# Mutating a minibinder against the bacterioopsin transcriptional activator

The target, from the archaeal bacterioopsin transcriptional activator: MEAWEISFRIKYDYPFIQMSNKYPGVRISMWCVWEREMLHVPLDHEDLMSELEGYADSINLVIENHKRSNDGTVLTMKCSCDVLNSVWNVVERNNCSIVHPAVYLDGWGYFRVISFSEDSTKKLFVDLSRMGQNELLGKKIVHIDSLPSTIWVESFFERLTDRQAEAVVKAFDYGYYASPREVTTDSIATSLGITRSTYEEHLRKAENRLMDALIPYLKLFNAGRRKKNKAISSQVEPSSAGD

The starting binder, 94 residues long: SDELEAQKKRFARNIVILIYGASEGFDFDGDPDSDLDYDYEGNEDLKDDQIEEFAKVFLEINYGDDEDLDDDDKEEILEEIIDDFREYYDEFKN

Predicted structure:
């Protein structure tokens, strides 16, 4: 299956465009997944951080997370899904998908988009042109086995309840999936104030649903790897690792 | 105006990329503010109906809300946009 990767930059009426104009040279990266916005701001931009917090407050959104790292700060908040001038809304209604992150820099928003038809690509360009000044940066063919994993992530998470998602995140954070395993389910359940049997039920259901979502793509990936290994073997190279 | 002419040229450049694509993409993971780089390899001329279709889109975006323009005014402007797009397309092709 072939698709097109469309790369573009756009100036439009949007808070992060305005902020990127006000703070030249500062790259604001954004992920928008499931009614959440995650924004990365480089180190030493406290005035920009204050303005982002002021924006969230002005639309009655609470910053849910504020994680500092060695290269900046990541803010997590509920997505402003009522914003009419959203590029990702334009992308979605034209049956296209954003490759995260989007980048806001010097008054431009930089986006990569996956399109599955020429018709969708043309309609996307028309809608972007109505939205604001835009520049296409490139259009290239991509294959499904090279599509960014961020296109598929939403389908995995939509299958989990809140309790199921919590169960697997806690298992990961506490080292349940480490080798050797670093925690028992009883220990995690105690920390959550629920019974071990209740926690294990949530965890088992979460694991089953994640595997149901993931396995079809693993089968496609593995089939491609086996074809590559057969092609190499027909050139008299032995397969060293099995599949 | 000079801004409107720049918008026409930019729009025409986008059309060339949209139709013929770039054989060399840009490195989005690197510096998104780097110079745009594309490689026009098309050996087919842009079709007249494609030029007209996009000229109508440009007209709608930039003149669609102008209540002082009648249908004859808009048709004259449309023909001017079409001629400009052909000229810009030839410029970008070379």
């Amino acid at each position: 299956m072939e698709a097109w990767e469309i790369s573009f930059r756009i100036k439009y009426d949007y808070p992060f465009i305005q902020m990127s104009n006000k703070y030249p040279g500062v790259r604001i990266s954004m992920w928008c997944v499931w009614e959440r916005e995650m924004l990365h701001v480089p180190l030493d931009h406290e005035d920009l951080m204050s303005e982002l917090e002021g924006y969230a407050d002005s639309i009655n959104l609470v910053i849910e997370n504020h994680k500092r790292s060695n290269d900046g700060t990541v803010l997590t908040m509920k997505c402003s899904c009522d914003v009419l001038n959203s590029v990702w809304n334009v992308v979605e209604r034209n049956n296209c998908s954003i490759v995260h992150p989007a980048v806001y820099l010097d008054g431009w928003g930089y986006f990569r988009v996956i399109s599955f038809s020429e018709d969708s690509t043309k309609k996307l360009f028309v809608d972007l042109s109505r939205m604001g000044q835009n520049e296409l940066l490139g259009k290239k063919i991509v294959h499904i086995d090279s599509l960014p994993s961020t296109i598929w992530v939403e389908s995995f998470f939509e299958r989990l309840t809140d309790r199921q998602a919590e169960a697997v995140v806690k298992a990961f954070d506490y080292g349940y999936y480490a080798s050797p395993r670093e925690v028992t389910t009883d220990s995690i359940a105690t920390s959550l104030g629920i019974t071990r049997s209740t926690y294990e039920e949530h965890l088992r259901k979460a694991e089953n649903r994640l595997m149901d979502a993931l396995i079809p793509y693993l089968k496609l990936f593995n089939a491609g790897r086996r074809k590559k290994n057969k092609a190499i073997s027909s050139q008299v190279e032995p397969s060293s690792a099995g599949d | 105006s000079d801004e409107l002419e720049a918008q026409k040229k930019r729009f025409a450049r986008n059309i060339v990329i949209l139709i013929y694509g770039a054989s060399e993409g840009f490195d989005f993971d690197g510096d998104p503010d780097s110079d745009l780089d594309y490689d026009y390899e098309g050996n087919e001329d842009l079709k007249d109906d494609q030029i007209e279709e996009f000229a109508k889109v440009f007209l709608e975006i930039n003149y669609g809300d102008d209540e002082d323009l009648d249908d004859d005014d808009k048709e004259e402007i449309l023909e001017e946009i079409i001629d400009d797009f052909r000229e810009y397309y030839d410029e970008f092709k070379n």

The site pairs a target helix, bearing K122, F125, V126 and R130, with a sheet that includes the strand from Q133 to K140. Binder helix 1 lies along that strand, helix 2 rests against the target helix, and the loop between them reaches across the sheet toward target Y110. Every structure and binding outcome here is a computational prediction, not a measurement. Each design is made from, and compared with, the best one so far, called the reference.

Design 1. A22T changes a binder loop alanine that only grazes target G138 and K139. The mutant is predicted to bind far more avidly than the reference. T22 settles against G138 and hydrogen-bonds to the backbone of K139, including a main-chain pairing, while binder F28 loses touch with target F111. Threonine favors extended backbones and carries a hydroxyl, so it probably helps fasten the loop to the strand. A22T is carried forward.

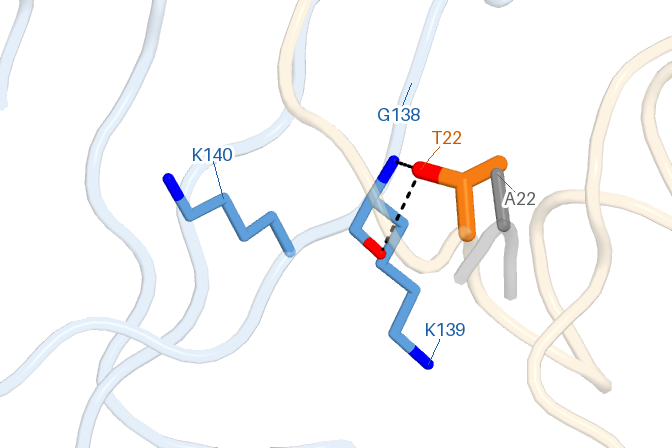
A22T beside target G138, K139 and K140, with the old side chain gray, the new one orange and target residues blue. Dashes in these pictures mark polar contacts in a single prediction; some don't hold up in repeat predictions, and the text doesn't count them.

Design 2. I17F puts an aromatic ring in helix 1, where the isoleucine rests on target L136 and G138. The variant's affinity is estimated to be far lower than that of the reference. No reliable bound arrangement emerges, so there are no new contacts to read. The ring may be too bulky to fit between helix and strand.

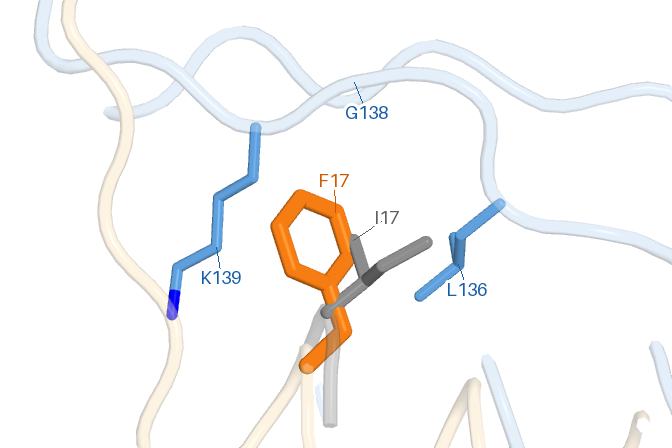
I17F with target L136, G138 and K139.

Design 3. I61A trims a helix 2 side chain that leans on target S129 and R130. Introduce it and what you get is a large decline in predicted binding. The alanine makes no lasting contact, and the salt bridge from binder E60 to R130 goes too. The isoleucine's bulk presumably helps seat this end of the helix.

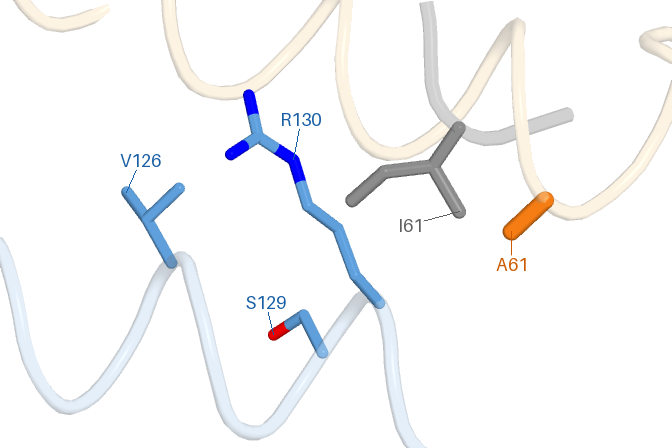
I61A with target V126, S129 and R130.

Design 4. I17W replaces the helix 1 isoleucine lying against target L136 and G138 with tryptophan. The variant is predicted to bind much worse. As with phenylalanine, the binder cannot be placed with any confidence, which again suggests too little room for a ring.

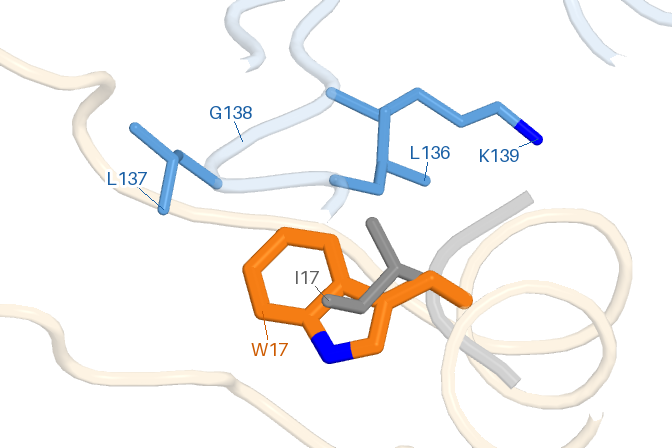
I17W alongside target L136, L137, G138 and K139.

Design 5. Q50Y changes a helix 2 glutamine that has no settled contact with the target. What it does to modelled binding is strengthen it greatly. Y50 lies against target K122 and hydrogen-bonds to the backbone of target E118. Binder D49 gains a salt bridge to K122, and binder E53 and F54 reach target V126, while helix 1 gives up some packing on target F125 and G138. The ring plausibly covers the lysine's aliphatic stem and reseats helix 2. Q50Y joins A22T in the reference.

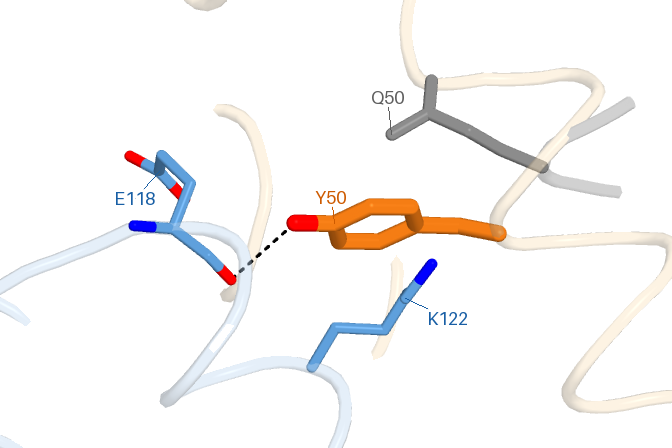
Q50Y with target E118 and K122, the old binder superimposed on the new pose.

Design 6. L18Y alters a helix 1 leucine that nestles against target F125 and L136 and hydrogen-bonds through its backbone to target K139. The mutant is expected to bind far less avidly than the reference. Tyrosine keeps those contacts, though binder F28 leaves target V103 and binder V57 shifts from target S129 to V126. That hardly explains so large a drop; perhaps a bigger, hydroxyl-tipped side chain sits poorly on this hydrophobic patch.

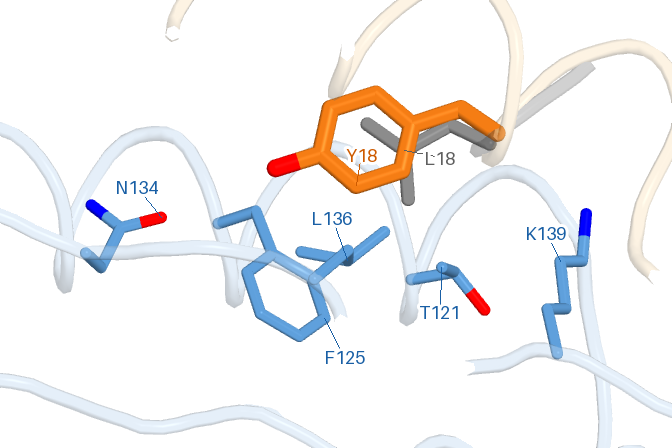
L18Y among target T121, F125, N134, L136 and K139.

Design 7. E60Q neutralizes the helix 2 glutamate that pairs with target R130. The variant's affinity is estimated to be close to that of the reference, which stays in place. Q60 has no persistent target contact, so the salt bridge looks dispensable, and its loss probably does not explain the I61A result.

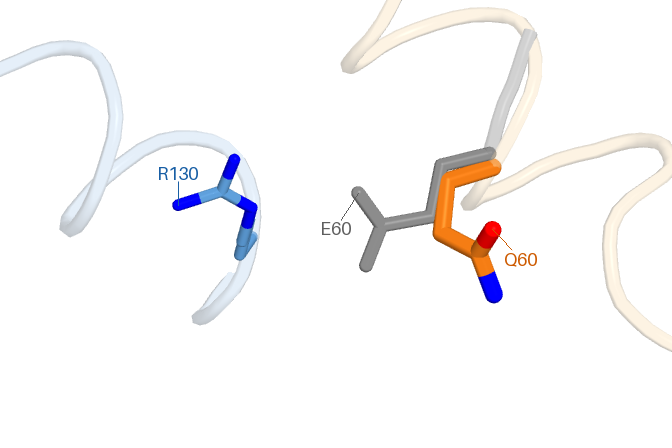
E60Q with target R130.

Design 8. I17L moves the branch point of a helix 1 side chain that now rests only on target L136. Make this swap and you get a decline in computed binding. Leucine still meets L136, but binder N14 loses its packing there, while binder V57 gains target V126. Since the size is unchanged, shape is the likely cause.

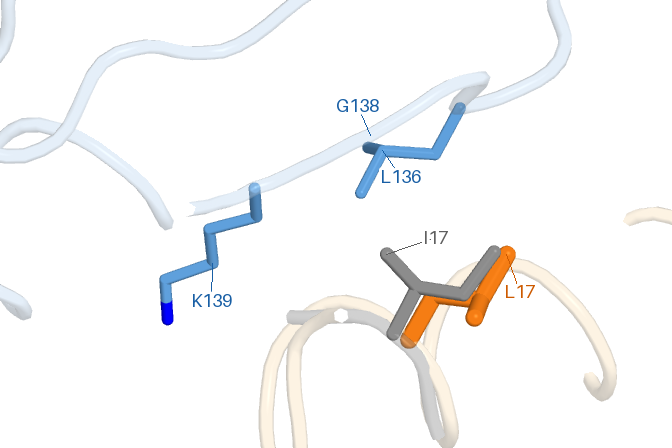
I17L with target L136, G138 and K139.

Design 9. D29E lengthens a binder loop aspartate that just brushes target R27. The variant is predicted to bind about as well as the reference. The glutamate finds no regular partner and probably faces solvent.

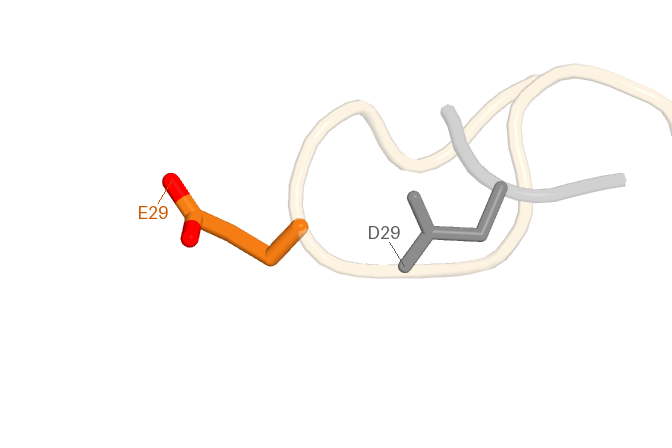
D29E, with the old binder superimposed on the new pose and no target residue near enough to draw.

Design 10. D29Q removes the charge from the same aspartate at the fringe of target R27. What it does to predicted binding is leave it essentially as is. Q29 also skims R27, so charge seems unimportant here. Binder Y50 loses its hydrogen bond to target E118, hinting that the tyrosine's benefit does not depend on that bond.

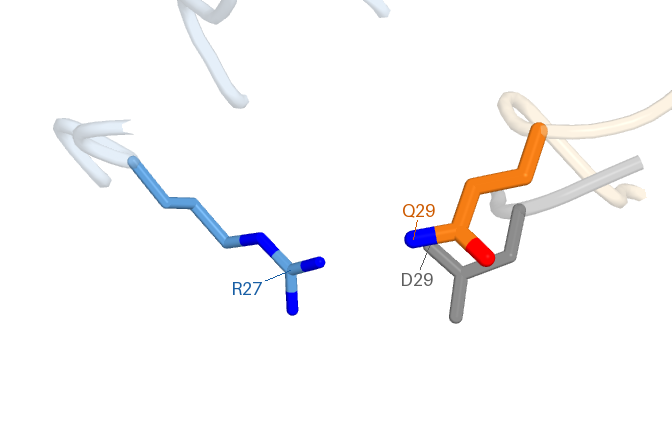
D29Q with target R27.

Design 11. R10V shortens a helix 1 arginine that lies across target Q133 and E135. The mutant is expected to bind much as the reference does. Valine makes only glancing contact with target N134 and E135, and the bond from binder Y50 to target E118 again disappears. The arginine's packing apparently contributes little.

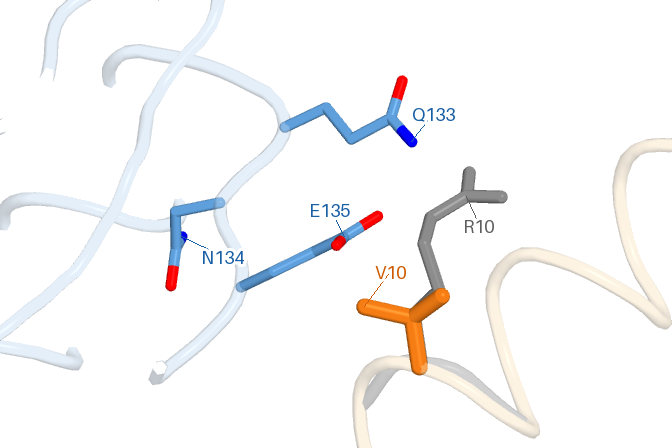
R10V with target Q133, N134 and E135.

Design 12. D49E extends the helix 2 aspartate that forms a salt bridge with target K122. The variant's estimated affinity is near that of the reference. Glutamate keeps the bridge, presumably because the flexible lysine accommodates either length.

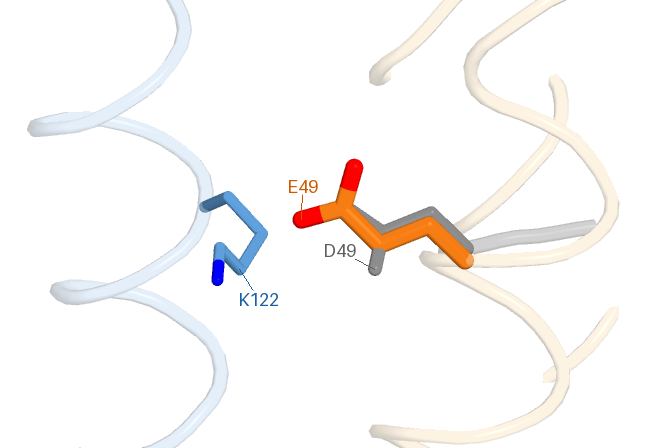
D49E with target K122.

Design 13. F54I removes a helix 2 ring that sits against target F125 and V126. Introduce it and the prediction is a decline in binding. Isoleucine touches the same residues, binder N14 regains F125, and binder Y50 loses its bond to target E118. That loss is tolerated in other designs, so the likelier cause is that isoleucine covers the hydrophobic surface less well than a ring.

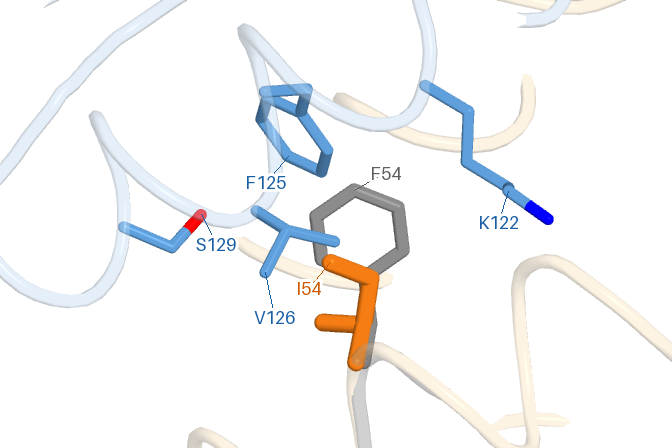
F54I among target K122, F125, V126 and S129.

Design 14. P32Q replaces a binder loop proline resting on target R9. The variant is modelled as binding about equally well. Glutamine keeps that packing and adds hydrogen bonds to target R9 and E135. These may only repay the cost of shedding water and ordering a more flexible residue.

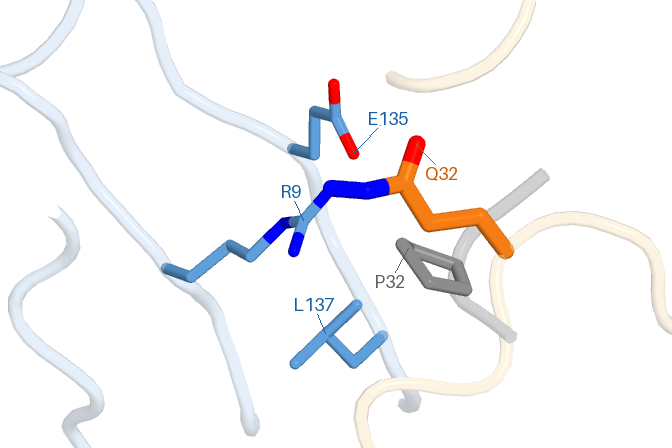
P32Q with target R9, E135 and L137.

Design 15. I17G strips away the helix 1 side chain that contacts target L136. Its computed effect is to leave binding about where it is. Glycine lightly touches target L136 and K139, binder N14 picks up target E135, and binder V57 moves from target S129 to V126. Filling this space therefore seems optional, and the penalties for leucine and the aromatics more likely reflect poor fit.

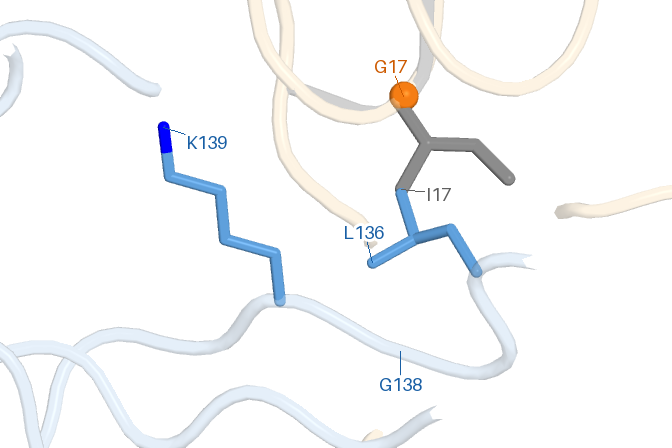
I17G with target L136, G138 and K139.

Design 16. F28Y adds a hydroxyl to a binder loop ring lodged among target R27, V103, L105 and Y110. The mutant is predicted to bind about as avidly as the reference. Tyrosine keeps V103 and Y110, gives up R27 and L105, and hydrogen-bonds to the backbone of target P101, which looks like an even trade.

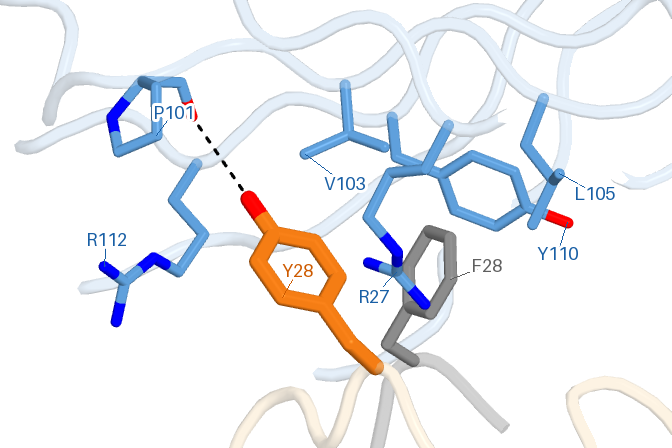
F28Y among target R27, P101, V103, L105, Y110 and R112.

Design 17. R10L puts leucine in place of the helix 1 arginine that spans target Q133 and E135. The variant's affinity is estimated to be similar to that of the reference. Leucine covers those residues and target N134, and binder R13 gains a salt bridge to E135. Taken with R10V, this suggests a permissive position.

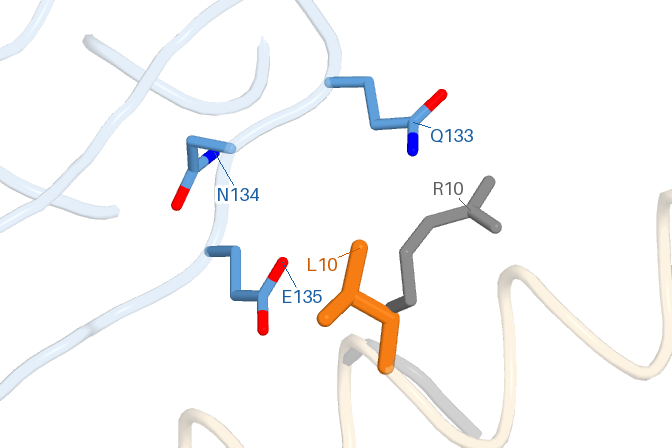
R10L with target Q133, N134 and E135.

The best design overall is A22T+Q50Y, which has a confidently modelled interface and is predicted to bind far better than the starting binder.

Its sequence: SDELEAQKKRFARNIVILIYGTSEGFDFDGDPDSDLDYDYEGNEDLKDDYIEEFAKVFLEINYGDDEDLDDDDKEEILEEIIDDFREYYDEFKN

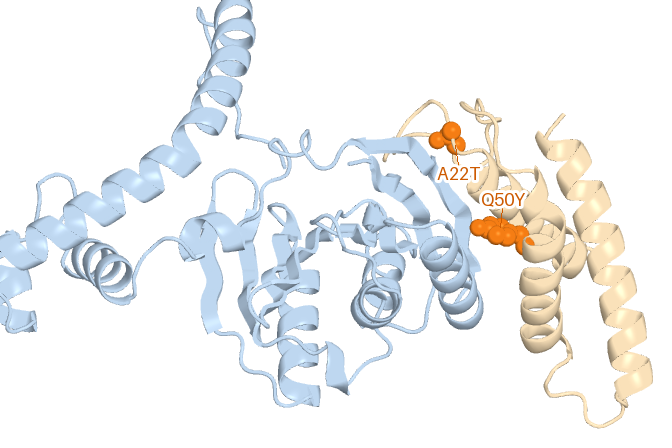
The whole final complex, with the target pale blue, the binder pale orange and the side chains of A22T+Q50Y as orange spheres.

The predictions favor a binder that holds both the target's strand and its neighboring helix. Along the strand, binder R13, N14, L18 and T22 supply hydrogen bonds to target N134, L136 and K139, largely to backbone atoms, and threonine is strongly preferred over alanine at position 22. Against the helix, the predictions favor tyrosine at binder position 50 beside target K122, phenylalanine at 54 over target F125 and V126, and leucine at 18 on target F125 and L136. Binder I61 is worth keeping, although it shows no steady contact in the final complex. Binder F26 and F28 cover the sheet around target Y110, with tyrosine tolerated at 28. The roles of R13, N14 and F26 rest on contacts alone.

The changes to avoid in the binder, on these predictions, are aromatics or leucine at 17, tyrosine at 18, isoleucine at 54 and alanine at 61. Positions 10, 29, 32, 49 and 60 tolerate the substitutions tried, and extra polar contacts at the rim bring no clear predicted gain.